Engineer: The target is a HEPN domain-containing protein from Rhodobacterales: MANEDKYSAVGLFNYAHSYAASAIELEGSSIDATHPDAVVYYLYFHAIELYLKSYLLAYGNTAEQLRQKYGHNVRKLANACAALGLTLEDGDVQVIDLMKETDNVISSRYLRTGHHTRLPFIAFQETCYRLHEQICTKAYEKVGGQRRPVLRISKKNTLIRPHADH

The starting design is a 78-residue minibinder: DYELPKVVEVSVDSPVSADEVARWVERRGWRLRQIRKTEDGRIALLAFRNEDGDLLIVVVLIFPYHTNILFFFFRPKQ

In silico complex, binder last:
């Protein structure tokens, strides 16, 4: 995929899938006693943002419009997608709200103090799955004959411990 | 227990194998501790340690015409 493909609906969709699949792989592996929860959350956060951006590109927005109107504001991205018919379950809204809170210093500070409960990885995985399934058709609508990526949900549920234990 | 990671993303306009990435990282003073590759060859996850006890997690995303490499550098808290 060339750099120009990075800014197309299908390009961003394929990136989103790769980030989500990587999060699922890392979450399901014991890649050593080091604790890469931050890595897994980073990958899921990026995947969700890219899925939402890919949907907006598929509906005719430009990369410049996305940058100017939304930046990295996942709540605004999600609202714009919903206005275009994307369905968000209550769990998806909870995930997106948590992402908004962790995107700034105050939200990050609250997570460190234990005032916010982390959502389990399964919640992020399910949101990525629901976004993937809904967006794939639209992202690939102008791309014939190509094999579409599949996002496989892990059968093992991963629970995160609440930081309230601090 | 670690400080928040420094994250570096590199895009390469050619396919790069996980083994090539591992060798490049090891030449820079990191020791490979684990490597996991997906069956389809599209994702590789690598973990490294250095002499100071720092952790490096590398995620290699392999596409037909390019490779994205994510480096997550973790320093232990003081």

Where do they meet?

Analyst: The binder lays a sheet across the target's helical residues Tyr15, Ser18, Tyr19, Glu25, Val39 and Tyr42, and reaches the loop around its Ile31. All structures and binding outcomes here are computed, not measured.

Engineer: Does replacing two binder residues, K6E and L61M, favour or disfavour binding?

Analyst: The pair is predicted to favour it and becomes the working design. Binder position 6 has no steady target contact either way. Met61, on strand 4, packs against the target's Ser18 and Tyr19, as leucine does. Its flexible, unbranched chain may fit better, but neither replacement is isolated.

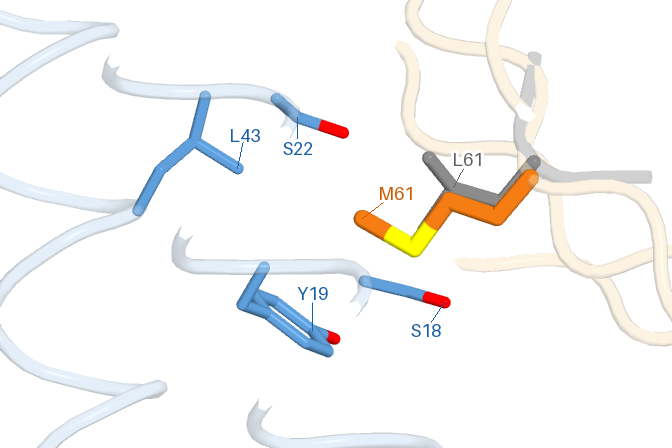
L61M near target Ser18 and Tyr19, with the old side chain gray, the new one orange and target residues blue. Dashes in these pictures mark polar contacts in a single prediction; a bond that most other predictions lack is treated as absent in the text.

Engineer: What does S11N do to target engagement?

Analyst: It probably strengthens it, and is carried forward. On strand 1 of the working design, Ser11 only grazes the target's Lys6 and Tyr15. Asn11 hydrogen-bonds to that tyrosine, so the longer reach of its amide plausibly explains the gain.

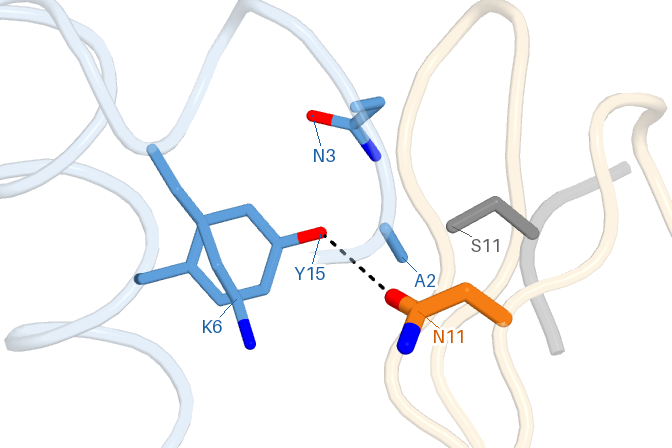
S11N near target Lys6 and Tyr15.

Engineer: Is the M61F variant the better binder?

Analyst: No, it is predicted to be far worse. Met61 rests against the target's Ser18 and Tyr19, whereas phenylalanine yields no reliable pose. A rigid ring may be too bulky here, though there are no new contacts to check that against.

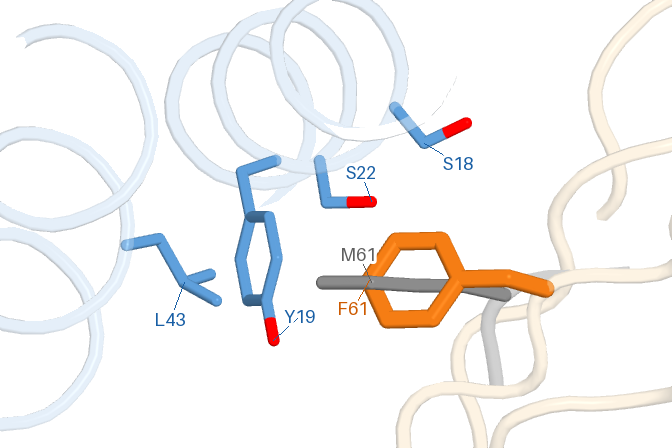
M61F near target Ser18 and Tyr19.

Engineer: Is D1N deleterious?

Analyst: No, it is predicted to be neutral, and Asp1 stays. The replacement removes a negative charge at the binder's tip, where neither side chain holds a target contact.

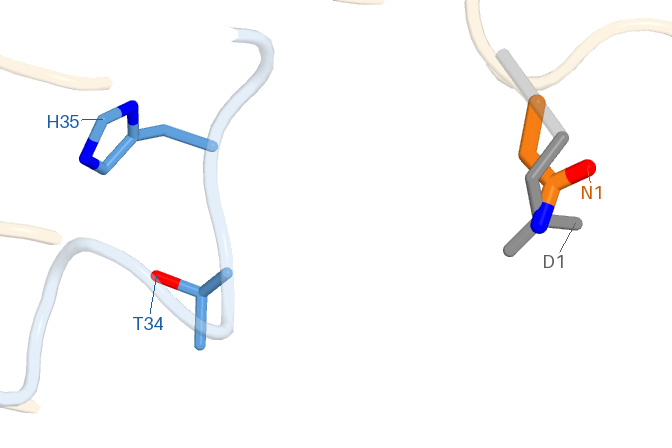
D1N near target Thr34 and His35.

Engineer: How do E9V and F72N together affect binding?

Analyst: They strongly disfavour it in the prediction. In the working design, Glu9 on strand 1 forms a salt bridge with the target's Lys6, and Phe72 on strand 5 covers the target's Val39 and Tyr42. The variant cannot be placed with confidence. Losing the charge, the hydrophobic ring or both could be responsible.

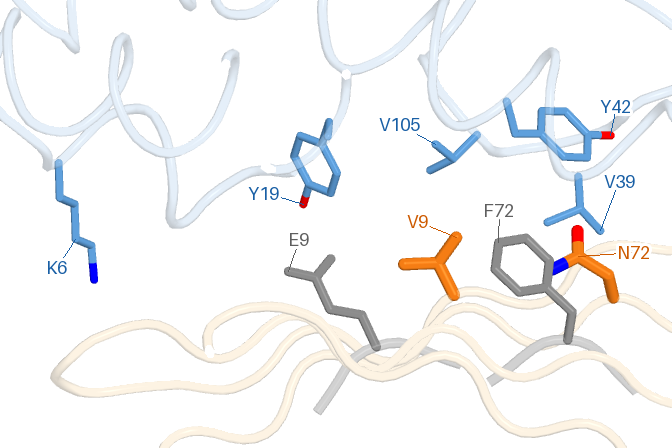
F72N and E9V with target Lys6, Val39 and Tyr42.

Engineer: What is the consequence of combining E3F, T38S, N68H and F73P?

Analyst: Probably stronger engagement, and all four join the working design. On strand 5, Asn68 packs only on the target's Tyr15, while His68 packs on Tyr15 and Tyr19 and hydrogen-bonds to the latter. A polar ring seems well suited to these tyrosines. Binder positions 3 and 73 have no steady target contact before or after, and Ser38 gives up threonine's contact with the target's Glu25.

The pose also shifts. The binder's Arg42 gains packing on target His17 and a hydrogen bond to the backbone of target Arg147, while Asn11 loses its bond. No single replacement can take the credit.

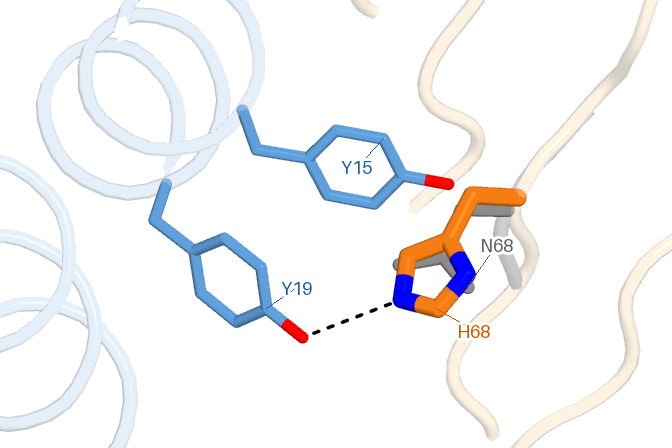
N68H beside target Tyr15 and Tyr19.

Engineer: Does a variant with R33F, E39D, Y65M and H68P bind better?

Analyst: No, the prediction is far worse. Pro68 keeps the target's Tyr15 but loses Tyr19, and proline can disrupt a strand. The shorter Asp39 loses the loop's salt bridge to target Arg152. Phe33 gains packing on target Thr34, and Met65 drops a faint contact. The losses at 68 and 39 are the likeliest causes.

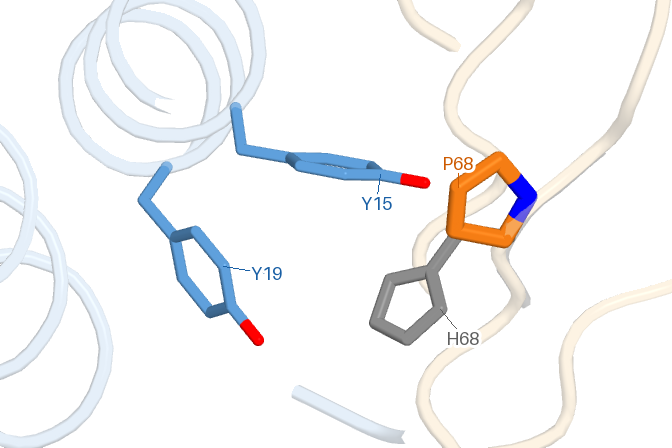
H68P beside target Tyr15 and Tyr19.

Engineer: Are V7I and A47K harmful?

Analyst: No, together they are computed to be neutral and are not kept. Ile7 packs on the target's Tyr42 as valine does. On strand 3, Lys47 trades alanine's packing on target Ile31 for a hydrogen bond to the backbone of Ser30, perhaps an even exchange.

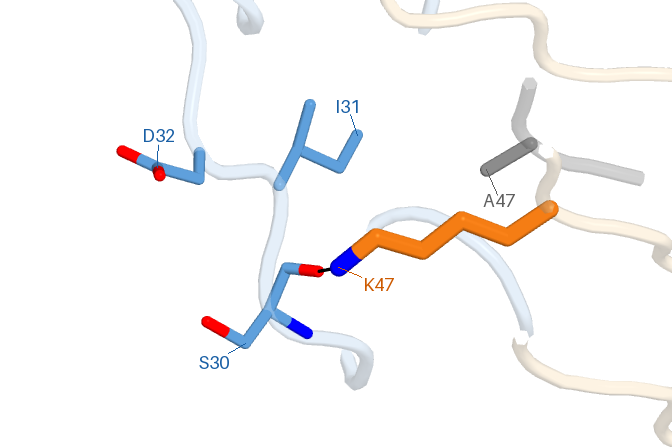
A47K near target Ser30 and Ile31.

Engineer: Does L70F favour binding or disfavour it?

Analyst: It is predicted to disfavour binding heavily. Leu70, on strand 5, packs on the target's Tyr19, and phenylalanine reaches Tyr42 as well. Yet the binder's Arg42 loses its hold on target His17, Arg147 and Pro149. The ring may keep the sheet from seating properly despite touching more.

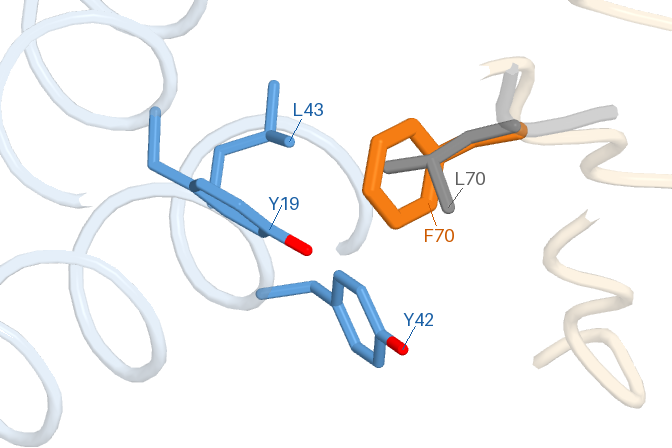
L70F with target Tyr19 and Tyr42.

Engineer: What follows from L4E, R33E, R36K and H68L?

Analyst: Probably weaker engagement. Glu4 turns a marginal loop contact into packing on the target's Ser108 and Arg112, plus a hydrogen bond to its Arg109 backbone. Lys36 preserves the salt bridge to target Glu25, and Glu33 loses only a faint touch. Leu68, however, gives up the Tyr15 packing and the hydrogen bond to Tyr19, which may outweigh the gains.

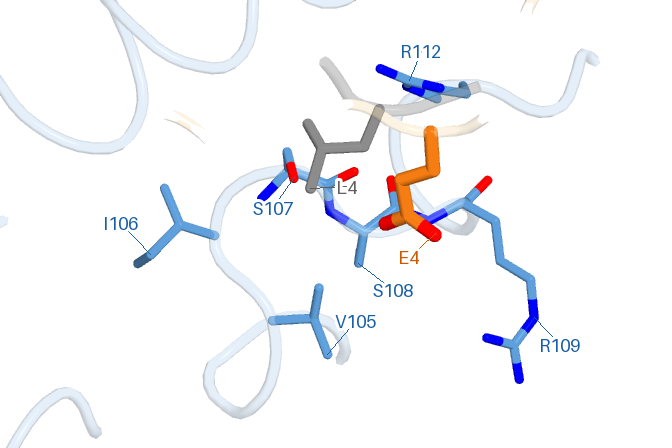
L4E near target Ser108, Arg109 and Arg112.

Engineer: Would E39M, L45F, M61Y and H68L make a better binder?

Analyst: No, a much worse one by prediction. Phe45 adds the target's Ser22 and Ile31 to its contacts, and Tyr61 adds a hydrogen bond to Ser22. But Met39 cannot form the salt bridge to target Arg152, and Leu68 packs on both tyrosines without a hydrogen bond. A ring at 61 is also suspect, given M61F.

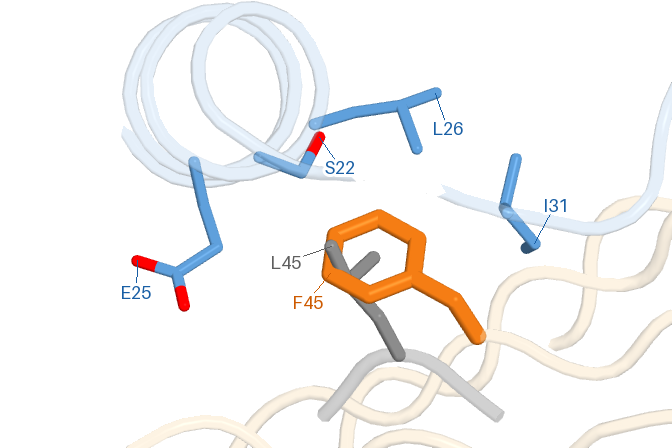
L45F with target Ser22, Glu25, Leu26 and Ile31.

Engineer: Is the set L4Y, R36N, L45I and H66K deleterious?

Analyst: No, it is predicted to be neutral, so the working design stands. Asn36 forfeits the salt bridge to target Glu25, and Lys66 barely reaches target Tyr15, to which histidine hydrogen-bonds. Meanwhile Tyr4 gains packing on the target's Tyr42, and Ile45 on its Ser22. Gains may offset losses, or those polar contacts may matter little.

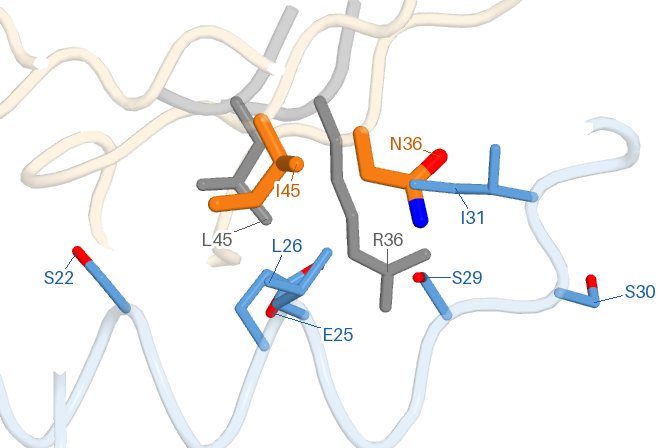
L45I and R36N near target Ser22, Glu25, Leu26 and Ser29.

Engineer: Which way do V7I and F63M move binding?

Analyst: They are expected to disfavour it. Ile7 again keeps the target's Tyr42. On strand 4, Phe63 covers target Asn14 and Tyr15, while methionine retains only Tyr15. Since V7I also appears in a neutral variant, losing the flat ring is the likelier cause.

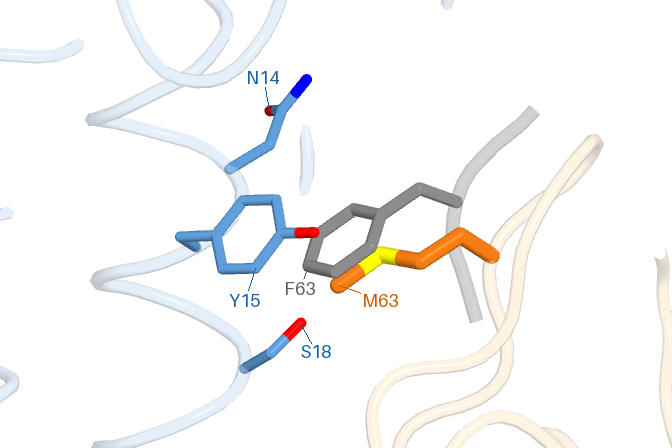
F63M near target Asn14 and Tyr15.

Engineer: What happens to engagement with R27E, M61L, Y65D and H68K?

Analyst: It probably becomes much weaker. Leu61 keeps only the target's Ser18 and Lys68 only its Tyr15, so both let go of Tyr19, a plausible cause. Position 27, on the binder's helix, has no steady target contact either way, and Asp65 loses just a glancing one with target Met1.

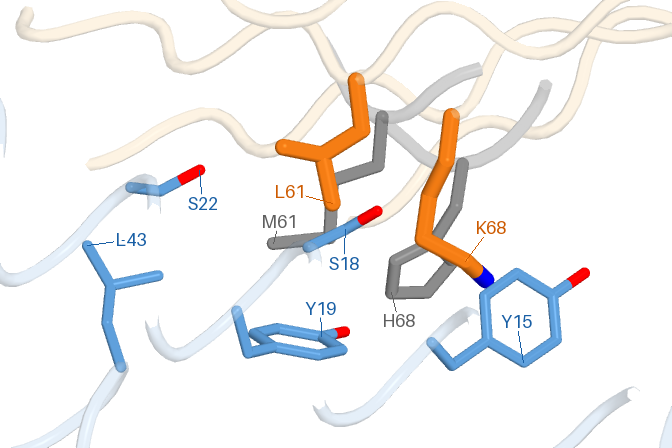
M61L and H68K with target Tyr15, Ser18 and Tyr19.

Engineer: Is L45F alone an improvement?

Analyst: No, it is predicted to be comparable, and leucine stays. Phe45, on strand 3, keeps the target's Glu25 and Leu26 and adds Ser22, so there seems to be room for a ring. The binder's Arg42 loses its contacts here too, so that loss alone cannot explain the large declines elsewhere.

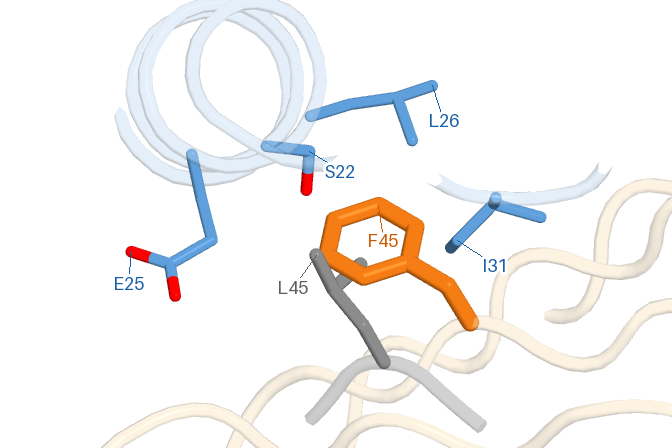
L45F with target Ser22, Glu25 and Leu26.

Engineer: Do Y2R, L46M, L55V and H68K hurt binding?

Analyst: Yes, they are modelled as deleterious, and the pose shifts. Binder positions 2 and 46 have at most faint contacts, while Val55 gains packing on target Ala33. Lys68 lies against both Tyr15 and Tyr19 but lacks histidine's hydrogen bond. That loss may contribute, though the shift clouds the comparison.

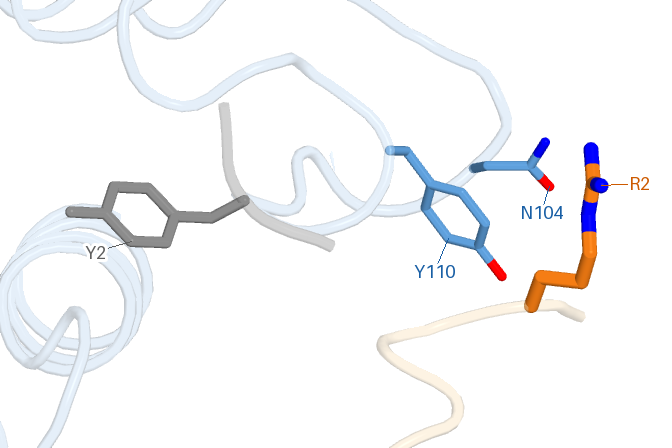
Y2R near target Asn104 and Tyr110, with the old binder laid onto the new pose.

Engineer: Do F63Y and F72M favour binding?

Analyst: They are predicted to disfavour it strongly. Tyr63 still packs on the target's Tyr15 and adds hydrogen bonds to its Ser18 and Asn14 backbone. Met72 keeps target Val39 but loses Tyr42. That lost aromatic packing could be the cost, as could stripping water from the new hydroxyl, and the pair does not separate them.

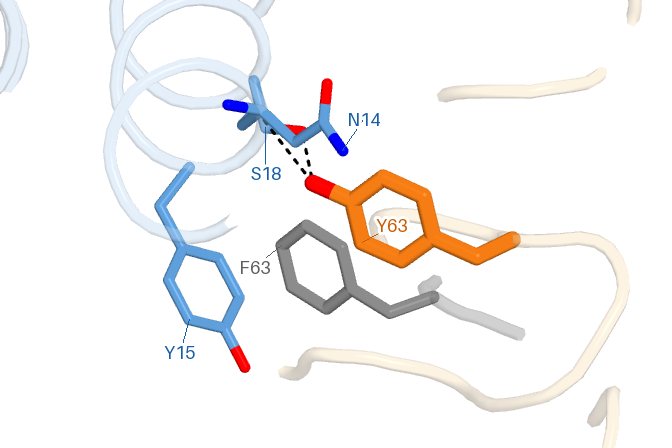
F63Y with target Asn14, Tyr15 and Ser18.

Engineer: Which design comes out best overall?

Analyst: The one carrying E3F, K6E, S11N, T38S, L61M, N68H and F73P, which is predicted to bind far better than the start and has a confidently modelled interface: DYFLPEVVEVNVDSPVSADEVARWVERRGWRLRQIRKSEDGRIALLAFRNEDGDLLIVVVMIFPYHTHILFFPFRPKQ

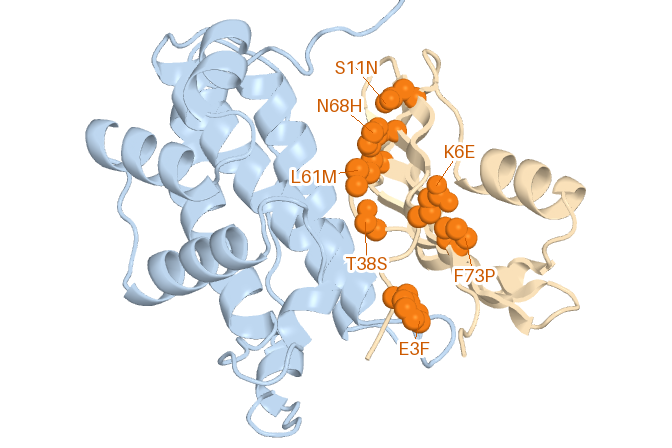
The final complex, with the target pale blue, the binder pale orange and side chains that differ from the start as orange spheres.

Engineer: What does this target want from a binder?

Analyst: The predictions favour close cover of its Tyr15 and Tyr19 by binder strands 4 and 5: flexible methionine at 61, phenylalanine at 63, leucine at 70 and a hydrogen-bonding histidine at 68. They also favour phenylalanine at 72 over the target's Val39 and Tyr42. The evidence for 63, 68 and 72 comes only from combined replacements, but every variant that gives up one of those residues fares worse.

Around that core, the binder's Glu39 pairs with target Arg152 and seems worth keeping. Its Arg36 pairs with target Glu25 but appears more replaceable, and position 45 tolerates several hydrophobic shapes. Asn11 helps when introduced, although its hydrogen bond does not survive the later shift.

The predictions argue against aromatic rings at 61 and 70, and against surrendering contact with the target's Tyr19. Extra contacts alone do not make a better predicted binder.